Target, a halobacterial output domain-containing protein (possibly a single domain of it): MSPSSPTSSANARSYAVIEAVATEMDVHPTELPEKLYDVVDPGSLDSLFANKTPTDGTVTFTYCDYTVTVTANGDVSLE

Starting binder, a nanobody numbered sequentially along its chain: QVQLVESGGGLVQAGGSLRLSCAASGRNFSLLAMGWFRQAPGKEREFVAAIKSRGGSTYYADSVKGRFTISRDNAKNTVYLQMNSLKPEDTAVYYCAARYNLERLLRAERARYWGQGTQVTVSS

Here is the predicted structure of the unmutated complex.
């Protein structure tokens, strides 16, 4: 059975968020105290990437006690 | 979530010593940076000491360096503040604080979890 090809844009958003938070916490991603999909709707992240019109759309949510903002261009900021 | 409970405060003579404890309940203590702040009447809450979740790195306010030692015991979900050579100006309510990132914890407005505080009074 072939592995499914990753959906590059959706997976990239999720990886970027996970990596940013893990780096901020100085832990390996497997040690994060919450799973990303438990705290944010995967469709919301996918919608940001699927929108080709540059409207500067963002998604903001709480993950591992950070306020995470993801922009349509894939930038991740943590507060 | 995380709940923090301080203990060990009290009245002590100048030059004396006191050890504060902060017991954490909830999950993920080993991932938390932990710290101590203090607040004297009429003053802003000020940073005292912090310790990383791992690696043992510690940070101190200049006013307490060499006199105070922060430590943690992850098996007991507890952080400690050993206070030696106490001065009357150390009199304050001491608060335990936590966040998943040490650099953010160095400022009171960026801490995420707070204890209720324990009073330390140093008499001359």
């Amino acid at each position: 059975m072939s592995p499914s090809s990753p959906t590059s844009s959706a997976n990239a958003r999720s990886y970027a968020v996970i990596e940013a938070v893990a780096t901020e916490m100085d832990v390996h991603p497997t040690e994060l105290p919450e799973k990303l999909y438990d705290v944010v709707d995967p469709g919301s992240l996918d919608s940001l990437f699927a929108n080709k019109t540059p409207t500067d759309g963002t998604v903001t949510f709480t993950y591992c006690d950070y306020t995470v903002t993801v922009t349509a261009n894939g930038d991740v900021s943590l507060e | 979530q995380v709940q923090l409970v301080e203990s060990g405060g009290g009245l002590v003579q100048a030059g004396g010593s006191l050890r504060l404890s902060c017991a954490a309940s909830g999950r993920n203590f080993s991932l938390l940076a932990m710290g101590w702040f203090r607040q004297a009447p009429g003053k802003e809450r000020e940073f005292v000491a912090a310790i990383k979740s791992r690696g043992g790195s510690t940070y101190y306010a200049d006013s307490v360096k060499g006199r105070f030692t922060i430590s943690r015991d992850n098996a007991k979900n507890t952080v400690y503040l050993q206070m030696n050579s106490l001065k009357p100006e150390d009199t304050a309510v001491y608060y335990c604080a936590a966040r998943y990132n040490l650099e953010r914890l160095l400022r009171a407005e960026r801490a995420r979890y707070w204890g209720q505080g324990t009073q330390v009074t140093v008499s001359s």

The site is acidic. It spans the target's helical E24 and M25, loop residues P33, E34, C64 and D65, and strand residues T62, Y66, T67 and E79. The starting binder engages it mainly through CDR3, while K52 and R54 in CDR2 form salt bridges with the target's nearby D26 and E31. All structures and effects on binding here are computed, not measured.

## Design 1: L31->F, Y113->V

In CDR1, L31 rests against the target's M25 and P33; in CDR3, Y113 packs and hydrogen-bonds with target D65. The predicted verdict on this pair is an impaired binder. No reliable pose emerges. Valine cannot supply the side-chain hydrogen bond and phenylalanine may crowd its spot, but either could be responsible.

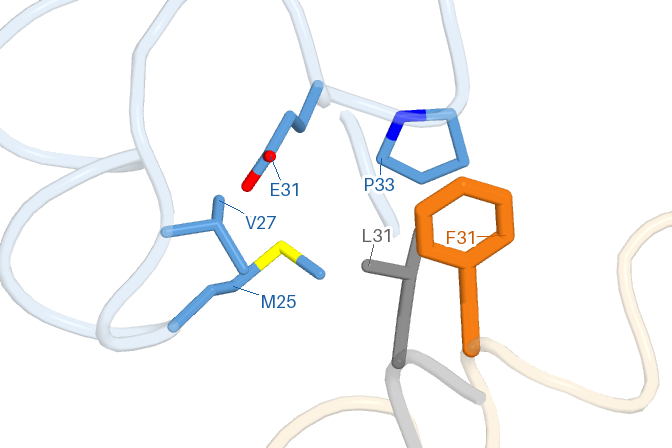
L31->F near target M25 and P33, with the old side chain gray, the new one orange and target residues blue. Only one of the repeated predictions is pictured each time, with dashes for its possible hydrogen bonds; the discussion ignores those that don't recur across predictions.

## Design 2: N28->M, K52->L

N28 in CDR1 grazes target P33, and K52 pairs with target D26. If both mutations are introduced, binding is expected to suffer. The complex cannot be modelled with confidence. Removing a positive charge beside an aspartate is a plausible cost, though methionine may contribute.

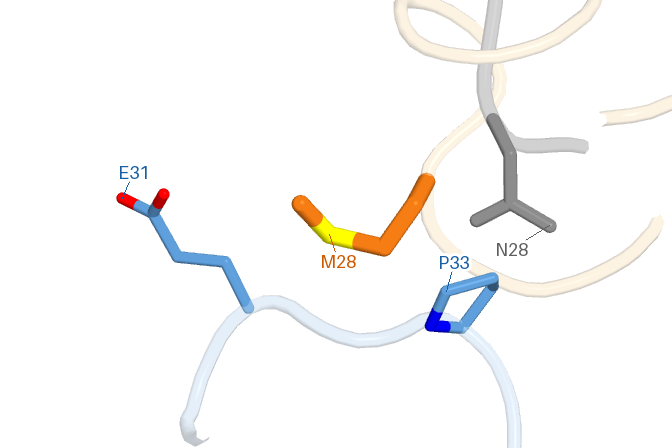
N28->M near target E31 and P33.

## Design 3: L31->R, Y100->V

L31 shares target M25 and P33 with CDR3's Y100, which also lies against target C64 and D65. Introduced together, these mutations compromise predicted affinity, so the starting binder remains the best design so far. The pose is uncertain, but valine is probably too short to cover the ring's patch.

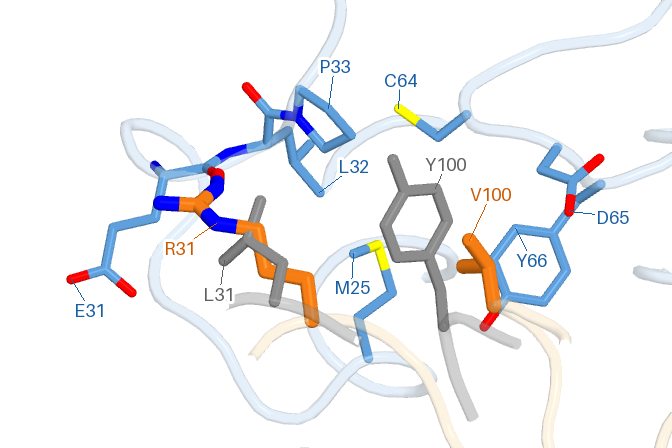
Y100->V and L31->R near target M25, P33, C64 and D65.

## Design 4: Y113->H

This mutation alone replaces the tyrosine that packs and hydrogen-bonds with target D65. Owing to it, the modelled complex strengthens, and this becomes the best design so far.

H113 keeps the hydrogen bond without the packing. Binder R112 gains hydrogen bonds to the backbone of target D65 and E79, while N101, R104 and R112 lose some packing. The gain may reflect this resettling of CDR3 more than histidine itself.

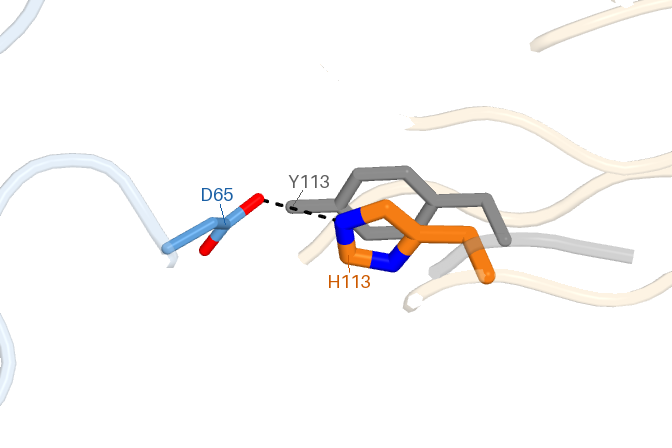
Y113->H beside target D65.

## Design 5: Y100->M, R110->Y

Y100 covers the target patch around P33 and C64, while R110 in CDR3 now only brushes target E79. The pair is predicted to make the binder much less potent than the best design so far. No trustworthy pose results. Losing the ring, or a positive charge near an acidic surface, could each explain it.

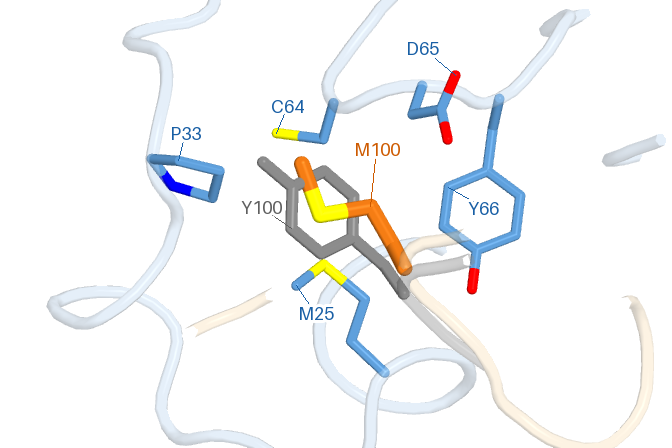
Y100->M near target M25, P33, C64 and D65.

## Design 6: R99->H

R99 in CDR3 hydrogen-bonds to the backbone of target E79. The sequence with histidine here is computed to bind more loosely.

H99 packs on target D65 and bonds to its backbone. Binder Y100 gains a backbone hydrogen bond to D65, and N101 trades its hydrogen bond with target E24 for one with Y66. Binder R112 also releases E79's backbone. The new contacts apparently do not repay those losses and the missing charge.

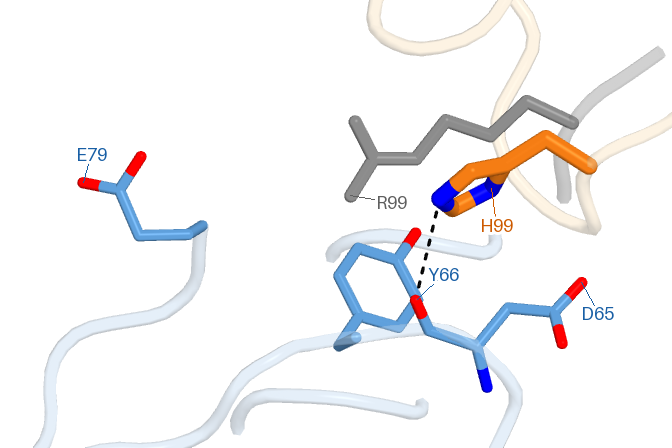
R99->H near target D65, Y66 and E79.

## Design 7: N28->Q, R112->M

N28 is only lightly in touch with target P33, whereas R112 hydrogen-bonds to the backbone of target D65 and E79. The computed verdict is a severely impaired binder, with no dependable pose. Methionine cannot donate arginine's hydrogen bonds, making it the likelier cause, though neither mutation is tested alone.

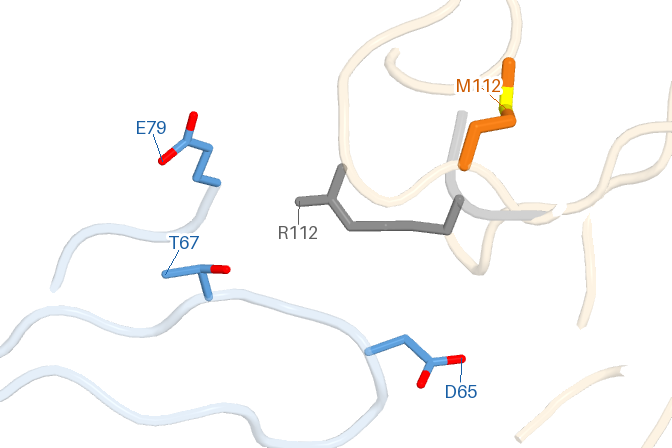
R112->M near target D65, T67 and E79.

## Design 8: N101->Y, R112->S

N101 in CDR3 hydrogen-bonds to target E24, including its backbone, and R112 holds the backbone of target D65 and E79. With both replaced, the forecast is a large impairment of binding. The binder finds no convincing placement. Serine probably lacks arginine's reach, and tyrosine may be too bulky for asparagine's place.

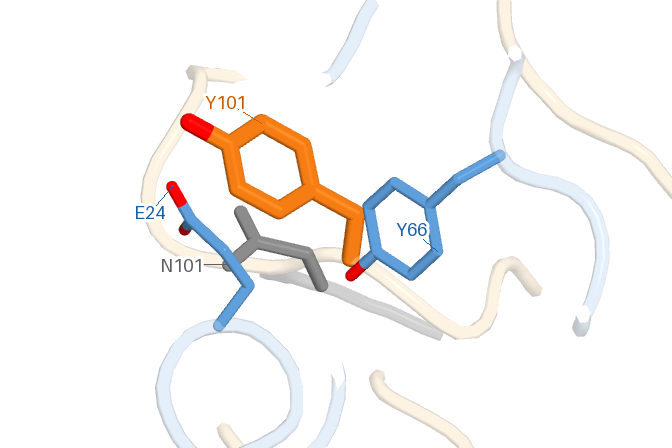
N101->Y near target E24 and Y66.

## Design 9: R99->Y, N101->Y

R99 bonds to the backbone of target E79, and N101 to target E24. Introducing tyrosine at both sharply compromises predicted affinity. Without a reliable pose the reason is uncertain, but large rings on either side of binder Y100 could crowd the loop.

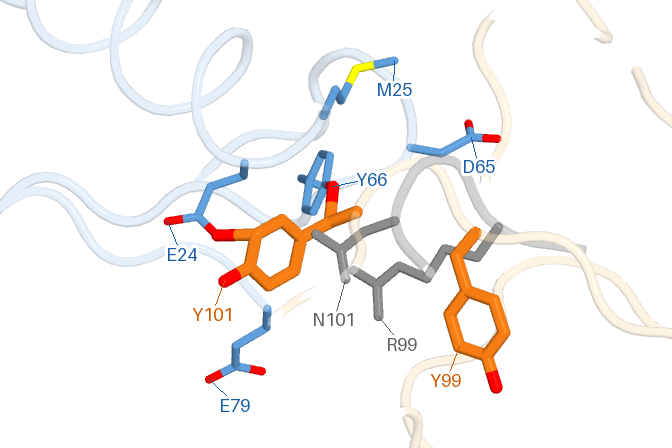
N101->Y and R99->Y near target E24, D65, Y66 and E79.

## Design 10: L32->R, R99->H

L32 in CDR1 has no stable target contact, and R99 bonds to the backbone of target E79. Owing to this pair, the complex is predicted to strengthen, and both mutations are carried forward.

R32 forms salt bridges with target E34 and D65, while H99 bonds to D65's backbone and packs on D65 and Y66. Binder Y100 leaves target M25, gaining packing and a hydrogen bond with E34. Binder L31 loosens from P33, and R54 loses its salt bridge to target E31.

Since R99->H alone is unfavorable in design 6, L32->R makes the difference, probably by placing a positive charge between acidic loops. Whether it needs H99 is untested.

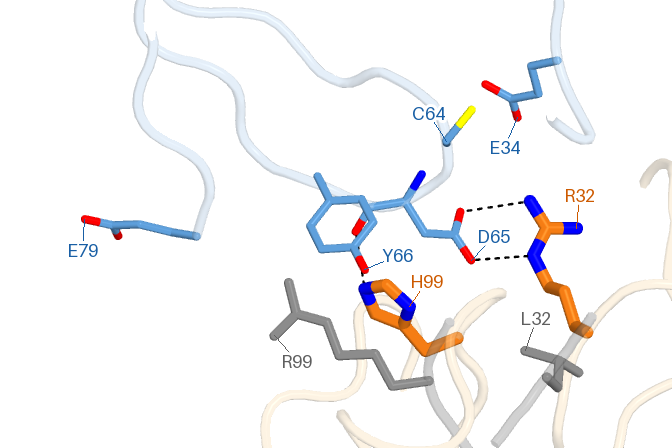
R99->H and L32->R near target E34, D65 and Y66.

## Design 11: F29->S, L31->E

In CDR1, F29 makes no lasting target contact, and L31 now just skims target P33. These mutations are predicted to make the binder more potent, giving a new best design so far. Neither new side chain touches the target steadily, so the contacts do not explain the gain.

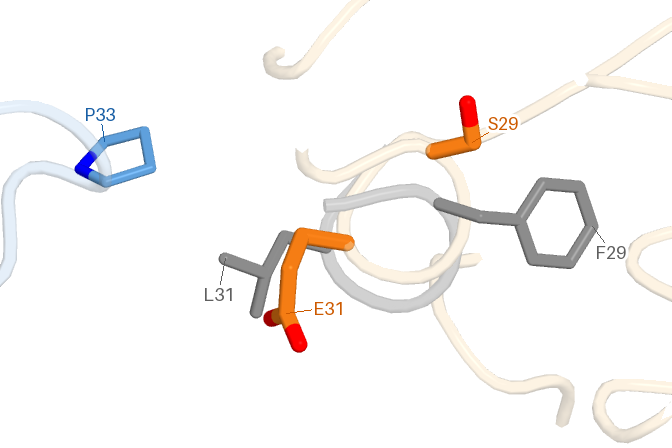
L31->E and F29->S near target P33.

## Design 12: R32->K, R112->H

R32 pairs with target E34 and D65. R112 now hydrogen-bonds to target T62 and T67 and packs on T62 and D65. The sequence with both mutations is expected to bind far more loosely, and its pose is unresolved. Lysine keeps the charge and histidine can hydrogen-bond, but neither has arginine's long reach and forked tip, which may matter at either position.

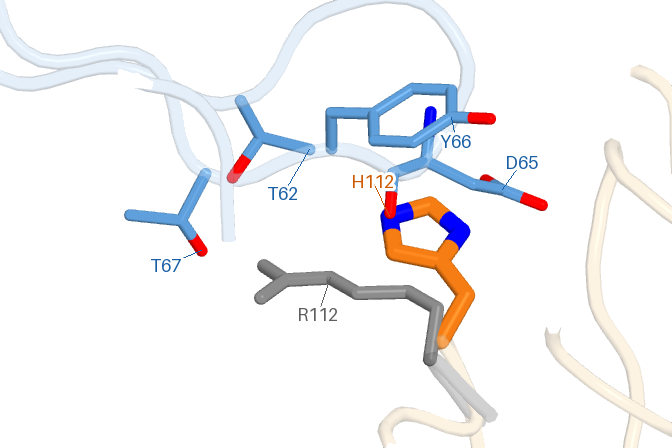
R112->H near target T62, D65 and T67, with the variant laid onto the earlier design's pose.

## Design 13: N101->S, R104->N

N101 now hydrogen-bonds to target Y66, while R104 in CDR3 packs on that ring and forms a salt bridge with target E24. The predicted verdict is a greatly impaired binder. S101 hardly reaches Y66, and N104 keeps the packing but loses the salt bridge. Together the shorter side chains probably loosen this edge of the interface.

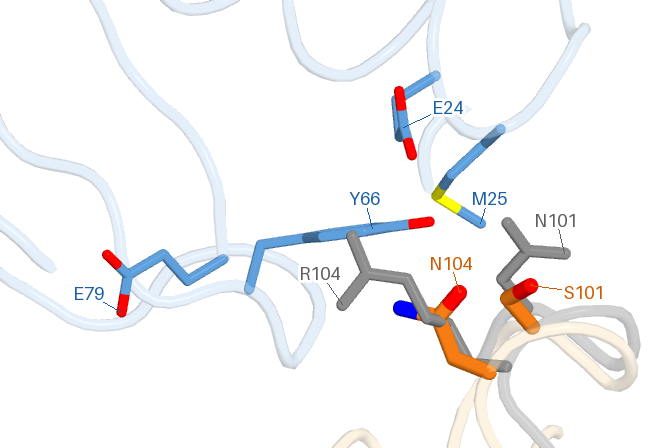
R104->N and N101->S near target E24 and Y66.

## Design 14: H113->Y

H113 hydrogen-bonds to target D65. If the original tyrosine is restored, predicted binding is about unchanged, and H113 stays. Y113 makes only glancing contact with D65, and binder R104 loses its salt bridge to target E24. Histidine's earlier advantage thus seems to depend on its surroundings, and neither lost interaction appears essential here.

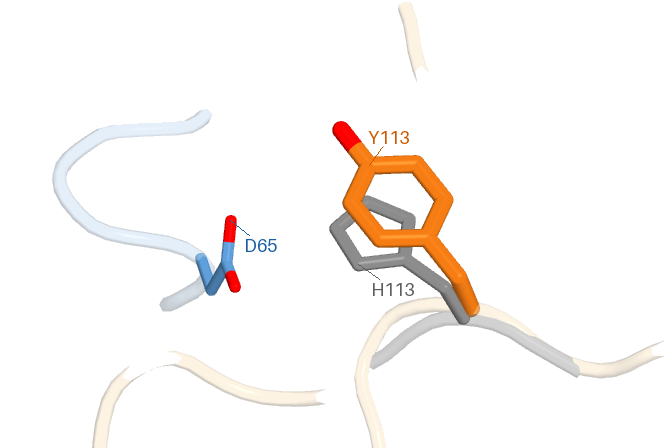
H113->Y beside target D65.

## Design 15: H99->D, R112->Q

H99 sits against target D65 and Y66, bonding to D65's backbone, and R112 bonds to target T62 and T67. Introduced into the binder, the pair greatly reduces computed affinity and leaves no credible pose. Adding a negative charge beside D65 while removing a positive one probably creates repulsion.

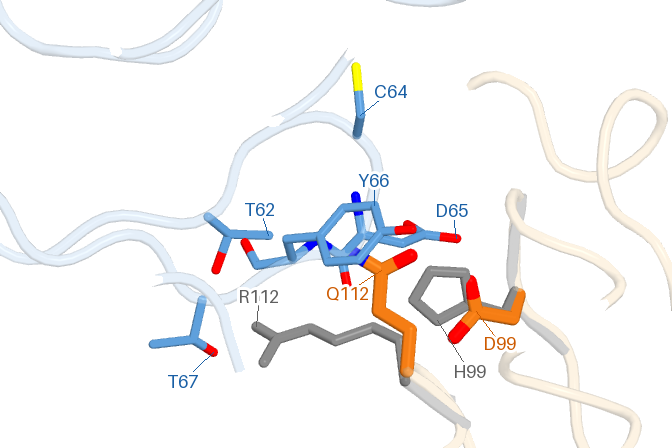
R112->Q and H99->D near target T62, D65, Y66 and T67, with the variant laid onto the earlier design's pose.

## Design 16: Y100->M, R104->K

Y100 packs on target P33, E34, C64 and D65 and hydrogen-bonds to E34. R104 contacts target E24 and Y66. Owing to these mutations, the modelled complex weakens greatly.

K104 retains arginine's contacts, and M100 retains the packing and backbone bond to D65. However, the hydrogen bond from position 100 to E34 disappears, as does binder R32's salt bridge with E34. New contacts from binder N28, E31 and N101 do not compensate. The weaker hold on E34 is a likely cause, although lysine cannot be cleared.

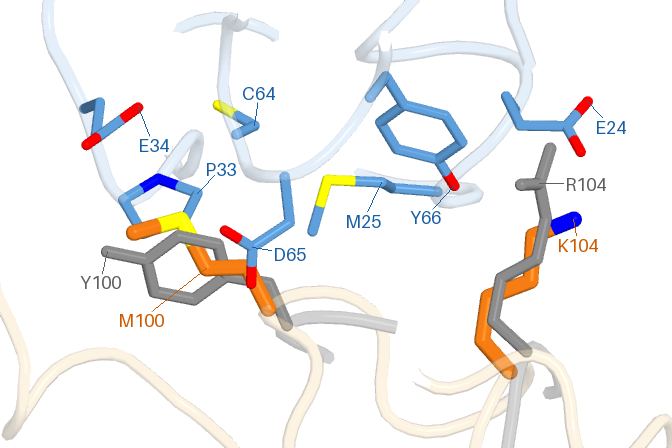
Y100->M and R104->K near target E24, P33, E34, D65 and Y66.

## Design 17: Y100->W, H113->W

Y100 lies across the target's P33 and C64 loops, bonding to E34, and H113 bonds to target D65. Tryptophan at both positions is expected to make the binder far less potent. No pose is well supported. The larger rings may not fit, and W100 lacks tyrosine's hydroxyl.

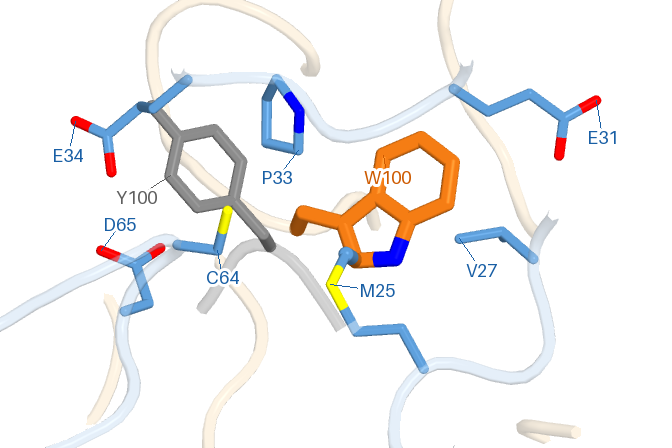
Y100->W near target P33, E34, C64 and D65.

## What the target wants

The best design overall is design 11: QVQLVESGGGLVQAGGSLRLSCAASGRNSSERAMGWFRQAPGKEREFVAAIKSRGGSTYYADSVKGRFTISRDNAKNTVYLQMNSLKPEDTAVYYCAAHYNLERLLRAERARHWGQGTQVTVSS

It carries F29->S, L31->E, L32->R, R99->H and Y113->H. Its predicted binding is far better than the starting binder's, with moderate confidence in the interface.

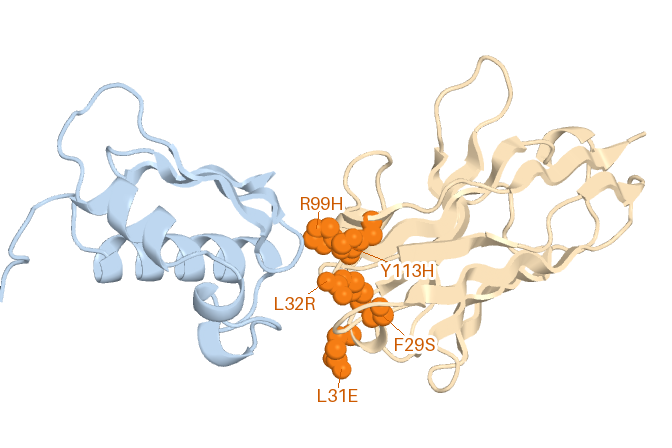
The whole final complex, with the target pale blue, the binder pale orange and side chains that differ from the start as orange spheres.

The predictions favor positive charges and hydrogen-bond donors gathered around target D65. On the binder, that means arginine at 32 to bridge target E34 and D65, tyrosine at 100 to cover P33 and C64 while bonding to E34, and arginine at 112 to reach T62 and T67. Binder N101 and R104 hold the edge at target Y66 and E24. Histidine at 99 is favored only alongside R32, while 113 accepts histidine or tyrosine in the final setting. Positions 29 and 31 need no hydrophobic side chain there.

The predictions discourage replacing Y100 or R112, shortening N101 and R104 together, adding bulky rings to CDR3, and placing an acid beside target D65. These cautions come from paired mutations, so each position's share remains uncertain.